# Side-chain swaps in a minibinder against a helix-turn-helix regulator

The target, a helix-turn-helix transcriptional regulator from Phycisphaerales: MLTGSESAELVVLSLLSEGASYGYQLTKDAAARSEGHLRLTPGVLYPLLRQLENEGLITSSWDAVRAEDADDAGEGRKRKWYRLSPKGKRRLGQRVEAYESLRRVIDAFVGVRPREEGTR

The starting binder, a 65-residue minibinder: SKKKFKKILKVAKKLKKKARKQGNNELADMVSDLTDDAFDALEDENDELFDEIYDLIMDFYDDSQ

Structure prediction before any mutation:
């Protein structure tokens, strides 16, 4: 299995490959997608987002959550939106390949066969 | 949780002010982002996530003392 930080990186980059997002949305999506088994706690997520941005793997901008933005909460409440950069897309591909290679190695020891029934 | 959120607002204001004075705009931005996420968690009645955010903000505050 990937390390905890590599697993969290893979999850965040993967979610961002599906569209721009912000911290709360990423937390909810990770929990929903994993059926509660993976929790991106705030203490893990926010330092990770900062690290990924510093490495150029994601970019951010301050933008409103809704179109008028401005006013659901009585003003232009803004969120920090994150987006996958081109470098981030390449890193995601590398992490996916590494995960698949590791899965194949582990399967050889634990006797689990890949799912090959036409899903490829 | 409304009472805790008012505490978050007070503490976050102090943290952001201190962080920006020290040139730590990354921390100030993170605290703003966390405060917004706490509001969303409160609206969604996601008590677990709200409390985790509360604790993280308070940890930042305690570390800044």
């Amino acid at each position: 299995m990937l390390t905890g930080s590599e697993s969290a990186e893979l999850v965040v980059l993967s979610l961002l490959s599906e569209g721009a997002s912000y911290g709360y949305q990423l937390t909810k999506d990770a929990a929903a997608r994993s059926e509660g088994h993976l929790r991106l706690t705030p203490g893990v997520l926010y330092p990770l987002l900062r690290q990924l941005e510093n490495e150029g793997l994601i970019t951010s901008s301050w933008d409103a959550v809704r179109a008028e933005d401005a006013d659901d909460a009585g003003e232009g409440r803004k969120r920090k939106w994150y987006r996958l950069s081109p470098k981030g897309k390449r890193r995601l591909g590398q992490r996916v390949e590494a995960y698949e290679s590791l899965r194949r190695v582990i399967d050889a020891f634990v006797g689990v066969r890949p799912r090959e029934e036409g899903t490829r | 949780s409304k009472k805790k959120f008012k505490k978050i607002l007070k503490v976050a204001k102090k943290l952001k002010k201190k962080a920006r004075k020290q040139g730590n705009n990354e921390l100030a931005d993170m605290v703003s982002d966390l405060t917004d996420d706490a509001f969303d968690a409160l609206e969604d009645e996601n008590d677990e996530l709200f409390d985790e955010i509360y604790d993280l903000i308070m940890d930042f505050y305690d570390d800044s003392q």

The site on the target combines a helical face bearing Tyr24, Lys28, Pro42, Tyr46 and Arg50 with strands bearing Trp62, Arg79, Lys80 and Tyr82. Loops add Arg39 and Arg77. The binder meets this basic, aromatic surface with its second and third helices, both rich in acidic residues.

All structures and binding effects described here are computed, and none has been measured. Each round makes one or more swaps in the running best, initially the starting binder, and is judged against it.

## Round 1: asparagine in place of Asp36

Asparagine in place of Asp36 leaves predicted affinity essentially unaltered. The aspartate, on the binder's second helix, rests against the target's Arg79. Asparagine, similar in size but uncharged, gives up that contact and hydrogen-bonds to the backbone of the target's Lys78. Loss and gain appear to balance, and the starting binder remains the running best.

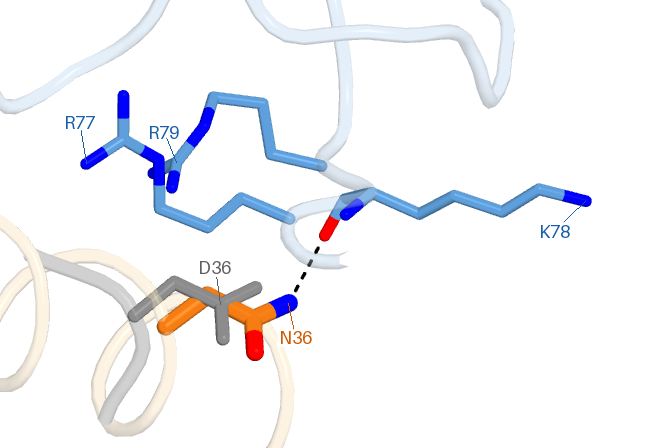
Asparagine in place of Asp36 near the target's Arg77, Lys78 and Arg79, with the old side chain gray, the new one orange and target residues blue. In every panel, a dashed line is a polar contact in that particular model; the description keeps to bonds found in a majority of the models.

## Round 2: tryptophan in place of Leu34

Tryptophan in place of Leu34 greatly strengthens predicted binding. Both side chains lie against the target's Tyr46 from the second helix, but the broad indole ring plausibly covers the tyrosine better. Nearby contacts also rearrange. The binder's Ser32 reaches the target's Trp62, and its Leu56 moves from the target's Gly43 to Tyr46. Its Met30 leaves that tyrosine, and its Glu26 stops packing against the target's Arg50. Trp34 is carried forward.

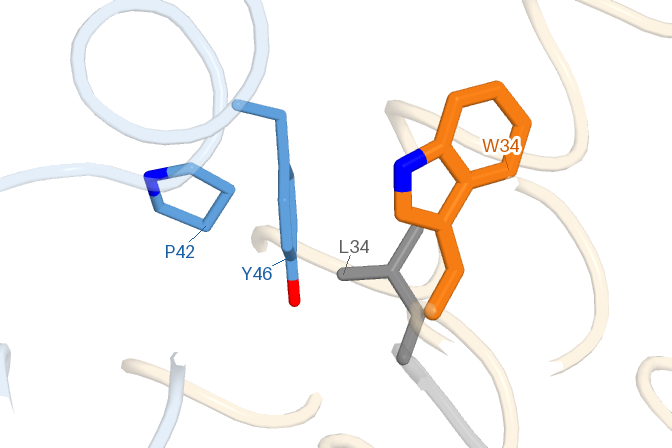
Tryptophan in place of Leu34, with the target's Pro42 and Tyr46.

## Round 3: asparagine in place of Asp36

With Trp34 present, asparagine in place of Asp36 brings a decrease in predicted binding. Contact with the target's Arg79 again gives way to a hydrogen bond with the Lys78 backbone, and the amide now also touches and hydrogen-bonds to the target's Arg77. These contacts do not explain the decline, though the lost negative charge may matter more in this background. Asp36 stays.

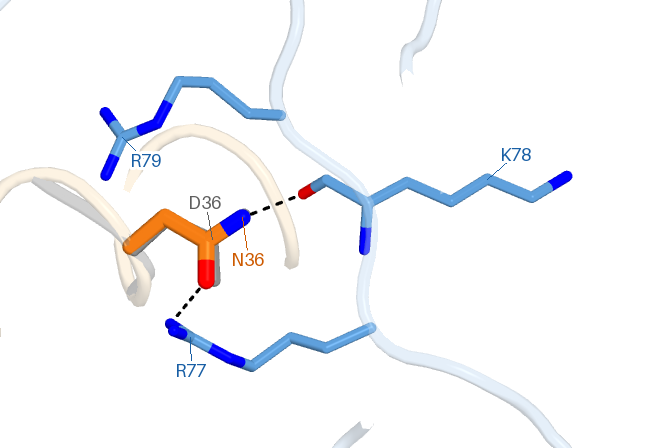
Asparagine in place of Asp36 beside the target's Arg77, Lys78 and Arg79, with the old binder laid onto the new pose.

## Round 4: swaps at Met30, Asp33, Asp37 and Asp40

Tyrosine in place of Met30, glutamine in place of Asp33, tryptophan in place of Asp37 and valine in place of Asp40 together make an affinity-reducing change in the model. The pose shifts, and the new Tyr30, Gln33 and Trp37 all crowd against the target's Tyr46. Lost are the hydrogen bonds from Asp37 to that tyrosine and to the target's Tyr24 backbone, and the salt bridges from Asp37 and Asp40 to the target's Arg79.

Although the binder's Asp36 now pairs with that arginine, the added packing seems a poor trade for the polar network. No single swap can be blamed, and none is kept.

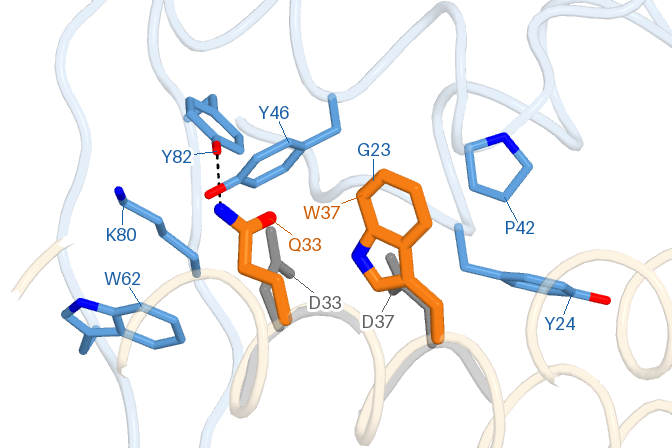
Tryptophan in place of Asp37 and glutamine in place of Asp33 among the target's Tyr24, Tyr46, Trp62 and Tyr82, with the old binder laid onto the new pose.

## Round 5: histidine in place of Asp36

When histidine is introduced in place of Asp36, the predicted complex is much weaker. The aspartate lay against the target's Arg79, but the variant cannot be placed reliably, so its contacts are unknown. A bulkier, largely neutral ring may fit poorly beside this basic stretch. The running best is unchanged.

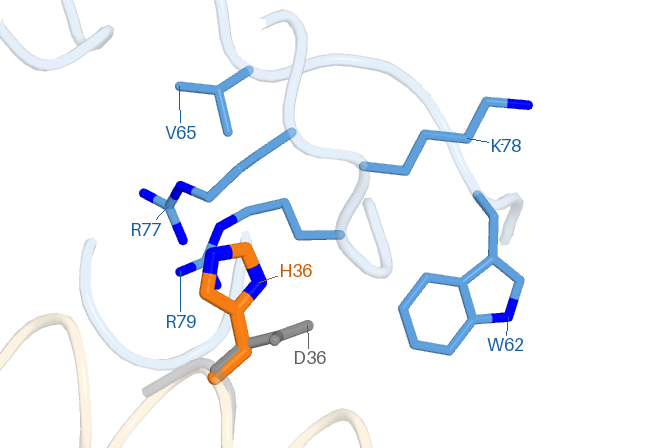
Histidine in place of Asp36, laid onto the earlier pose near the target's Trp62, Arg77 and Arg79.

## Round 6: swaps at Asp29, Asp37, Glu43 and Asp44

With tryptophan in place of Asp29, tyrosine in place of Asp37, arginine in place of Glu43 and phenylalanine in place of Asp44, predicted affinity is severely compromised. No dependable binding mode emerges. Asp29 had touched the target's Trp62, Asp37 and Asp44 had tied the second helix to the target's Tyr24, Lys28, Tyr46 and Arg79, and Glu43 had no steady partner. Removing so much negative charge while adding bulk probably suits this basic surface badly. The set is discarded.

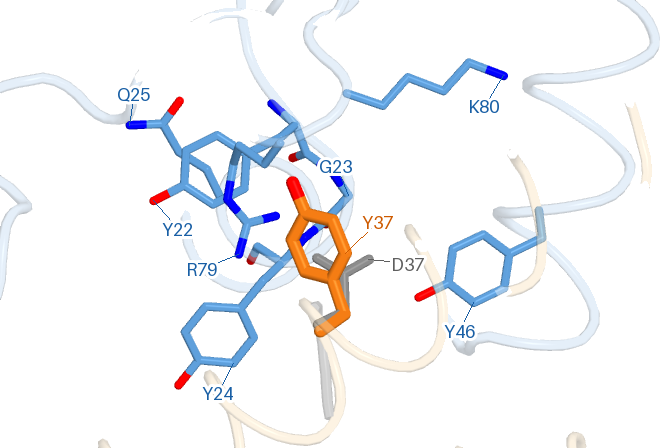
Tyrosine in place of Asp37, laid onto the earlier pose among the target's Tyr24, Tyr46 and Arg79.

## Round 7: swaps at Asp33, Asp44, Glu48 and Leu49

Tyrosine in place of Asp33, glutamine in place of Asp44, leucine in place of Glu48 and phenylalanine in place of Leu49 weaken predicted binding. Tyr33 lies against the target's Tyr46, Trp62 and Lys80 but lacks the aspartate's hydrogen bond to Tyr82. Gln44 and Leu48 reduce salt bridges with the target's Lys28 and Arg39 to a hydrogen bond and simple packing, respectively, while Phe49 keeps the leucine's partners. The binder's Asp37 also loses its bridge to Arg79. Poorer charge pairing is a likely cause, and the swaps are dropped.

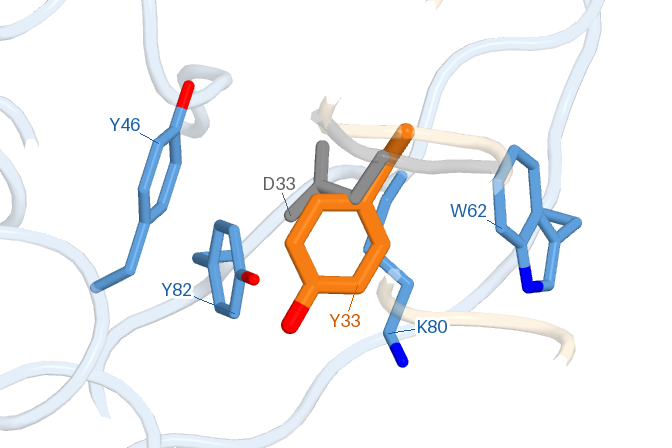
Tyrosine in place of Asp33, with the target's Tyr46, Trp62, Lys80 and Tyr82.

## Round 8: aspartate in place of Asn46

Aspartate in place of Asn46 gives an increase in predicted binding. Sitting in the loop between the binder's second and third helices, the asparagine only grazes the target's Tyr24. The aspartate forms a salt bridge with the target's Lys28, taking over from the binder's Asp44, while the binder's Glu48 parts from the target's Arg39. The loop may be the better place from which to reach the lysine, or the extra charge may help generally. Asp46 joins Trp34 in the running best.

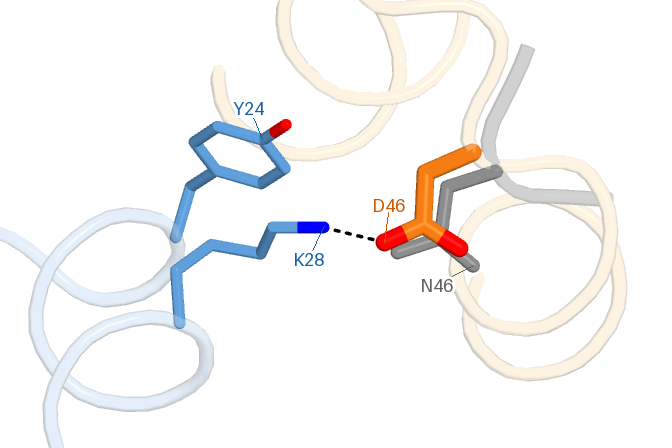
Aspartate in place of Asn46, with the target's Tyr24 and Lys28.

## Round 9: swaps at Asp37, Ala41, Asp46 and Ile53

Threonine in place of Asp37, valine in place of Ala41, glutamate in place of Asp46 and lysine in place of Ile53 are predicted to be strongly affinity-reducing. The variant finds no trustworthy pose. Threonine cannot reproduce the charged contacts of Asp37, valine enlarges a side chain touching the target's Tyr24, glutamate lengthens the link to its Lys28, and lysine brings charge to its nonpolar Pro42. Any of these could be responsible, and all are left behind.

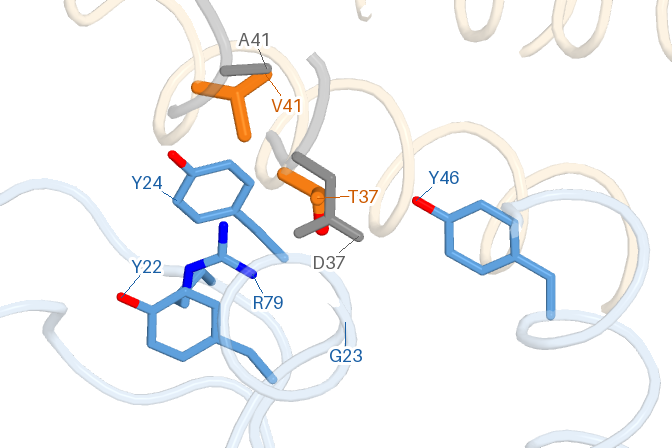
Threonine in place of Asp37 and valine in place of Ala41, laid onto the earlier pose near the target's Tyr24, Tyr46 and Arg79.

## Round 10: valine in place of Ile57

With valine in place of Ile57, the modelled complex is weaker. Neither side chain, on the third helix, makes steady contact with the target, so the interface offers no explanation. The smaller residue may support the binder's own fold less well. Ile57 is retained.

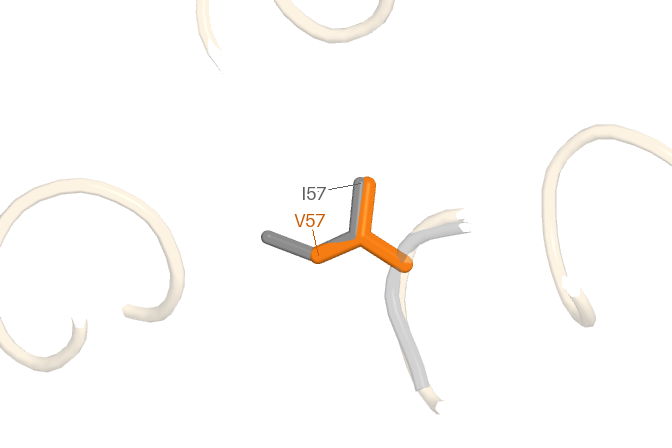
Valine in place of Ile57, with no target residue close enough to be drawn.

## Round 11: tryptophan in place of Asp40

Tryptophan in place of Asp40 badly compromises predicted affinity. In the running best, this second-helix aspartate lies against the target's Tyr24 and forms salt bridges with its Arg77 and Arg79. The variant yields no credible complex, presumably because a large neutral ring cannot stand in for a small acid between arginines. Asp40 stays.

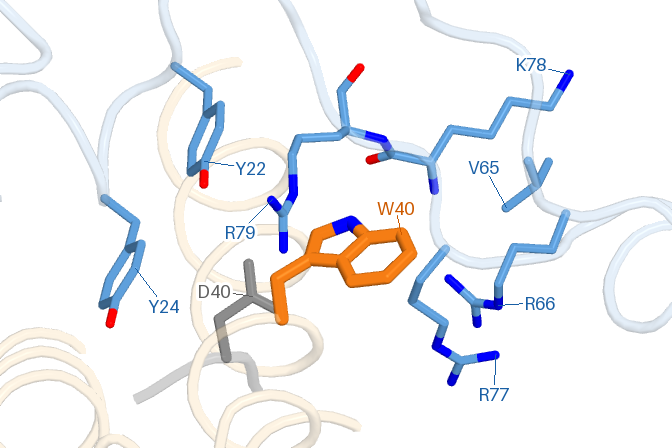
Tryptophan in place of Asp40, with the target's Tyr22, Tyr24, Arg77 and Arg79.

## Round 12: asparagine in place of Asp36

On the binder carrying Trp34 and Asp46, asparagine in place of Asp36 sharply weakens predicted binding. Here the aspartate both touches the target's Arg79 and shares a backbone hydrogen bond with it. Asparagine exchanges these for the bond to the target's Lys78 backbone, while the binder's Glu48 regains the target's Arg39. The swap may cost more now because position 36 has more to lose, which suggests that its effect depends on background. It is not adopted.

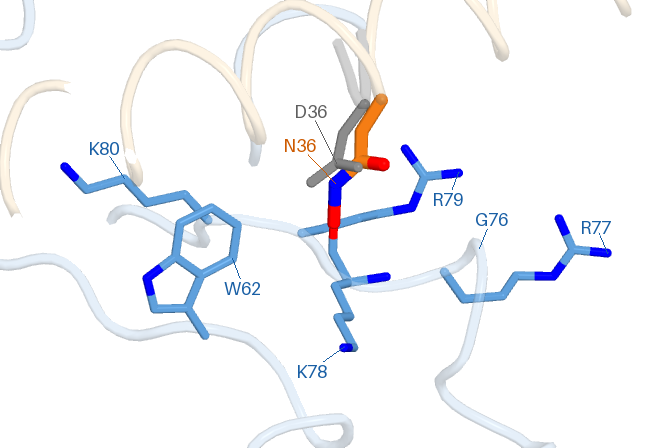
Asparagine in place of Asp36, with the target's Gly76, Arg77, Lys78 and Arg79.

## Round 13: arginine in place of Glu26

Arginine in place of Glu26 produces a decrease in computed binding. The glutamate, near the start of the second helix, forms a salt bridge with the target's Arg50. Arginine still touches that residue but sets like charges side by side, probably turning attraction into repulsion. Glu26 is kept.

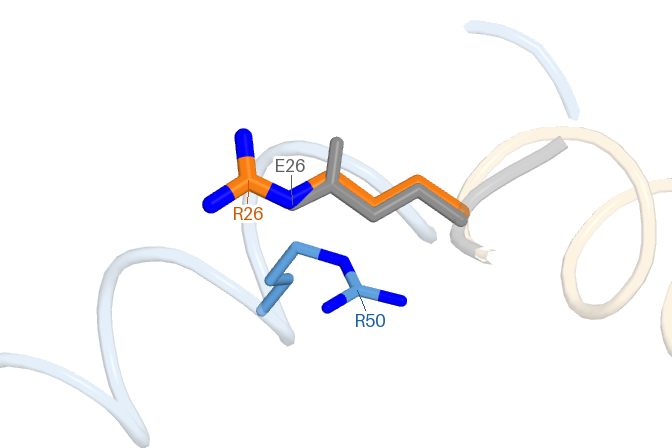
Arginine in place of Glu26 beside the target's Arg50, with the old binder laid onto the new pose.

## Round 14: glutamate in place of Asp37

Glutamate in place of Asp37 is a strongly affinity-reducing change in the model. The longer acid keeps the hydrogen bond to the target's Tyr46 and adds one to its Thr27, but loses Gly23, the Tyr24 backbone and Arg79. Along the same helix, the binder's Ser32 leaves the target's Trp62, and its Asp33 leaves Lys80 and Tyr82. Since charge is conserved, length seems to be the problem, with an extra methylene enough to unseat neighbouring contacts. Asp37 remains.

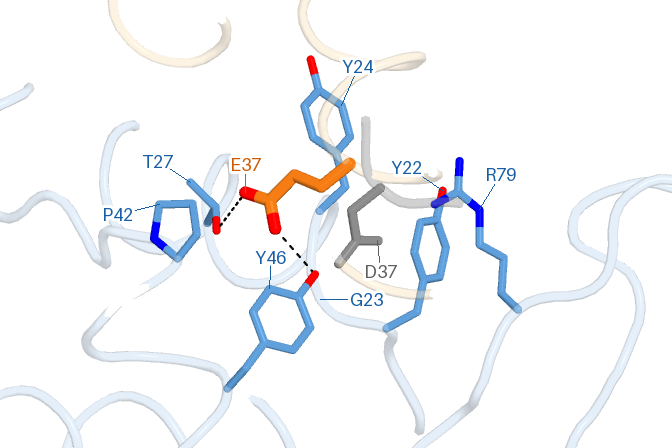
Glutamate in place of Asp37, with the target's Tyr24, Thr27, Tyr46 and Arg79.

## Round 15: tyrosine in place of Asp44

When tyrosine is introduced in place of Asp44, the predicted complex is far weaker. The ring still touches the target's Tyr24 from the end of the second helix, but the aspartate's hydrogen bond to it is gone. Further back, the binder's Asp29 and Ser32 lose the target's Trp62 and its Asp33 loses Lys80, while new packing appears against the target's Tyr46, Pro47 and Arg50. The bulky ring may be displacing the helix, and the swap is not kept.

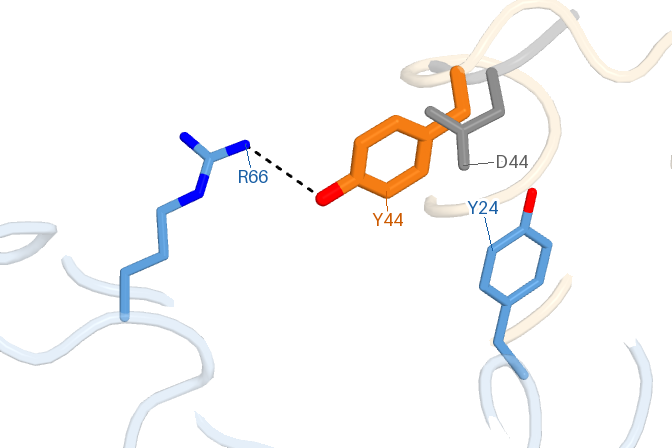
Tyrosine in place of Asp44, with the target's Tyr24 and Arg66.

## Round 16: swaps at Met30, Asp33, Asp36 and Phe39

Leucine in place of Met30, glutamine in place of Asp33, asparagine in place of Asp36 and glutamate in place of Phe39 improve predicted affinity. Leu30 lies on the target's Tyr46, whereas methionine touched its Arg50. Gln33 also reaches that tyrosine while preserving contact with the target's Lys80 and Tyr82. Asn36 leaves the target's Arg79 to hydrogen-bond with the backbone of Gly76 and Lys78, and Glu39 turns packing against the target's Arg77 into a salt bridge.

Elsewhere, the binder's Asp29 gains a bridge to Lys80, while its Asp37 loses Arg79 and the Tyr24 backbone but packs against Tyr46. The new acid at position 39 may offset the charge removed at 36, although no swap can be credited individually. All four enter the running best.

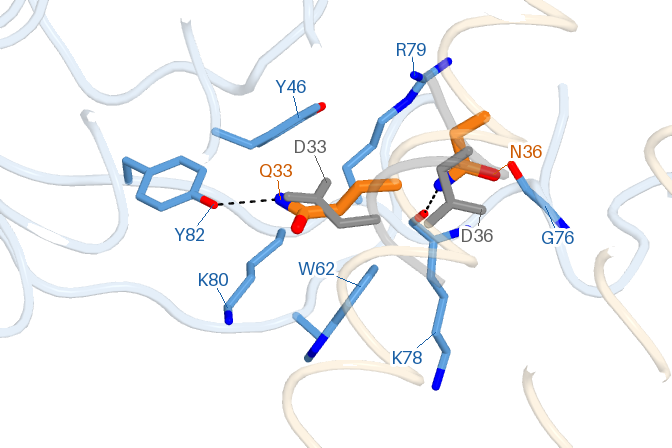
Glutamine in place of Asp33 and asparagine in place of Asp36, with the target's Tyr46, Gly76, Lys78, Lys80 and Tyr82.

## Round 17: swaps at Gln33, Asn36, Asp40 and Glu43

Methionine in place of Gln33, valine in place of Asn36, proline in place of Asp40 and aspartate in place of Glu43 greatly weaken predicted binding. The pose shifts. Met33 and Val36 touch the target's Tyr46 and Trp62, respectively, but lose the hydrogen bonds to its Tyr82 and to the backbone of Gly76 and Lys78. Pro40 cannot form a salt bridge with the target's Arg79 and may distort the helix, while Asp43 lacks the glutamate's bridge to Arg77. The combined loss of polar anchors is a plausible cause, and the set is dropped.

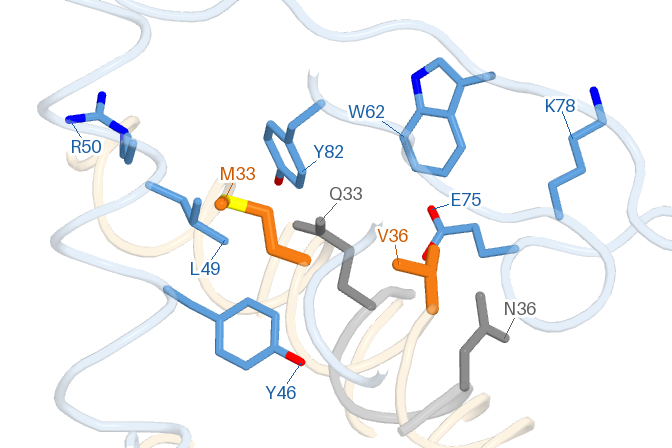
Methionine in place of Gln33 and valine in place of Asn36, with the target's Tyr46, Trp62, Lys78 and Tyr82.

## Round 18: swaps at Trp34, Glu39, Glu43 and Ile53

Leucine in place of Trp34, tyrosine in place of Glu39, aspartate in place of Glu43 and valine in place of Ile53 bring no appreciable change in predicted binding. Leu34 still meets the target's Tyr46. Tyr39 packs against the target's Arg77, but the salt bridges from positions 39 and 43 disappear. Val53 only brushes the target's Pro42, which the binder's Leu49 now contacts. These changes do not readily explain the tie, though it suggests that tryptophan is not indispensable in every background. The running best stands.

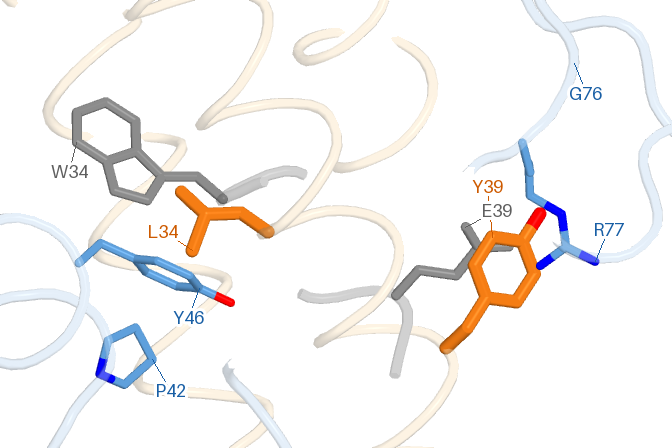
Leucine in place of Trp34 and tyrosine in place of Glu39, with the target's Pro42, Tyr46, Gly76 and Arg77.

## The final design

The best design overall comes from round 16: SKKKFKKILKVAKKLKKKARKQGNNELADLVSQWTNDAEDALEDEDDELFDEIYDLIMDFYDDSQ

It carries Leu30, Gln33, Trp34, Asn36, Glu39 and Asp46. It is predicted to bind far better than the starting binder, with a confidently modelled interface.

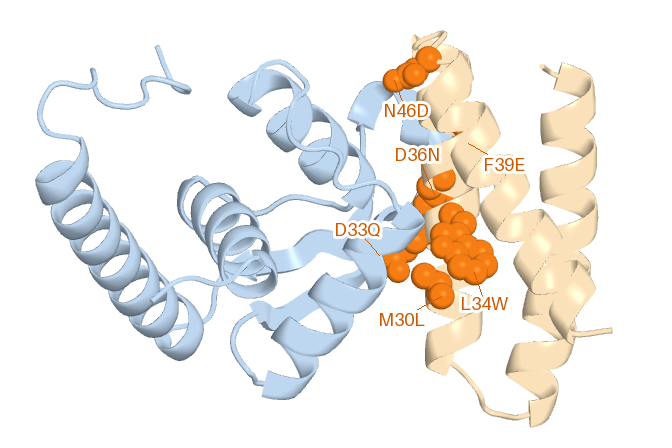
The final complex, with the target pale blue, the binder pale orange and side chains that differ from the start as orange spheres.

## What this target wants from a binder

The predictions favor an acidic binder with well-placed nonpolar patches. The binder's Trp34 and Leu30 cover the target's Tyr46, with tryptophan giving the largest predicted gain of any single swap. The binder's Leu49 rests on the target's Tyr24, and its Ile53 and Leu56 on Pro42. Around these, binder acids meet target bases: Glu26 with Arg50, Asp29 with Lys80, Glu39 and Glu43 with Arg77, Asp40 with Arg79, Asp46 with Lys28, and Glu52 with Arg39.

Short aspartates are favored at binder positions 37, 40 and 44, beside the target's Tyr24, and a hydrogen-bonding side chain at 33 holds the target's Tyr82. Asparagine at 36 is favored only together with its companion swaps. The predictions argue against bulky rings at 36, 37, 40 and 44, a longer acid at 37, positive charge facing the target's Arg50, and trimming the binder's Ile57, even though it lies outside the interface.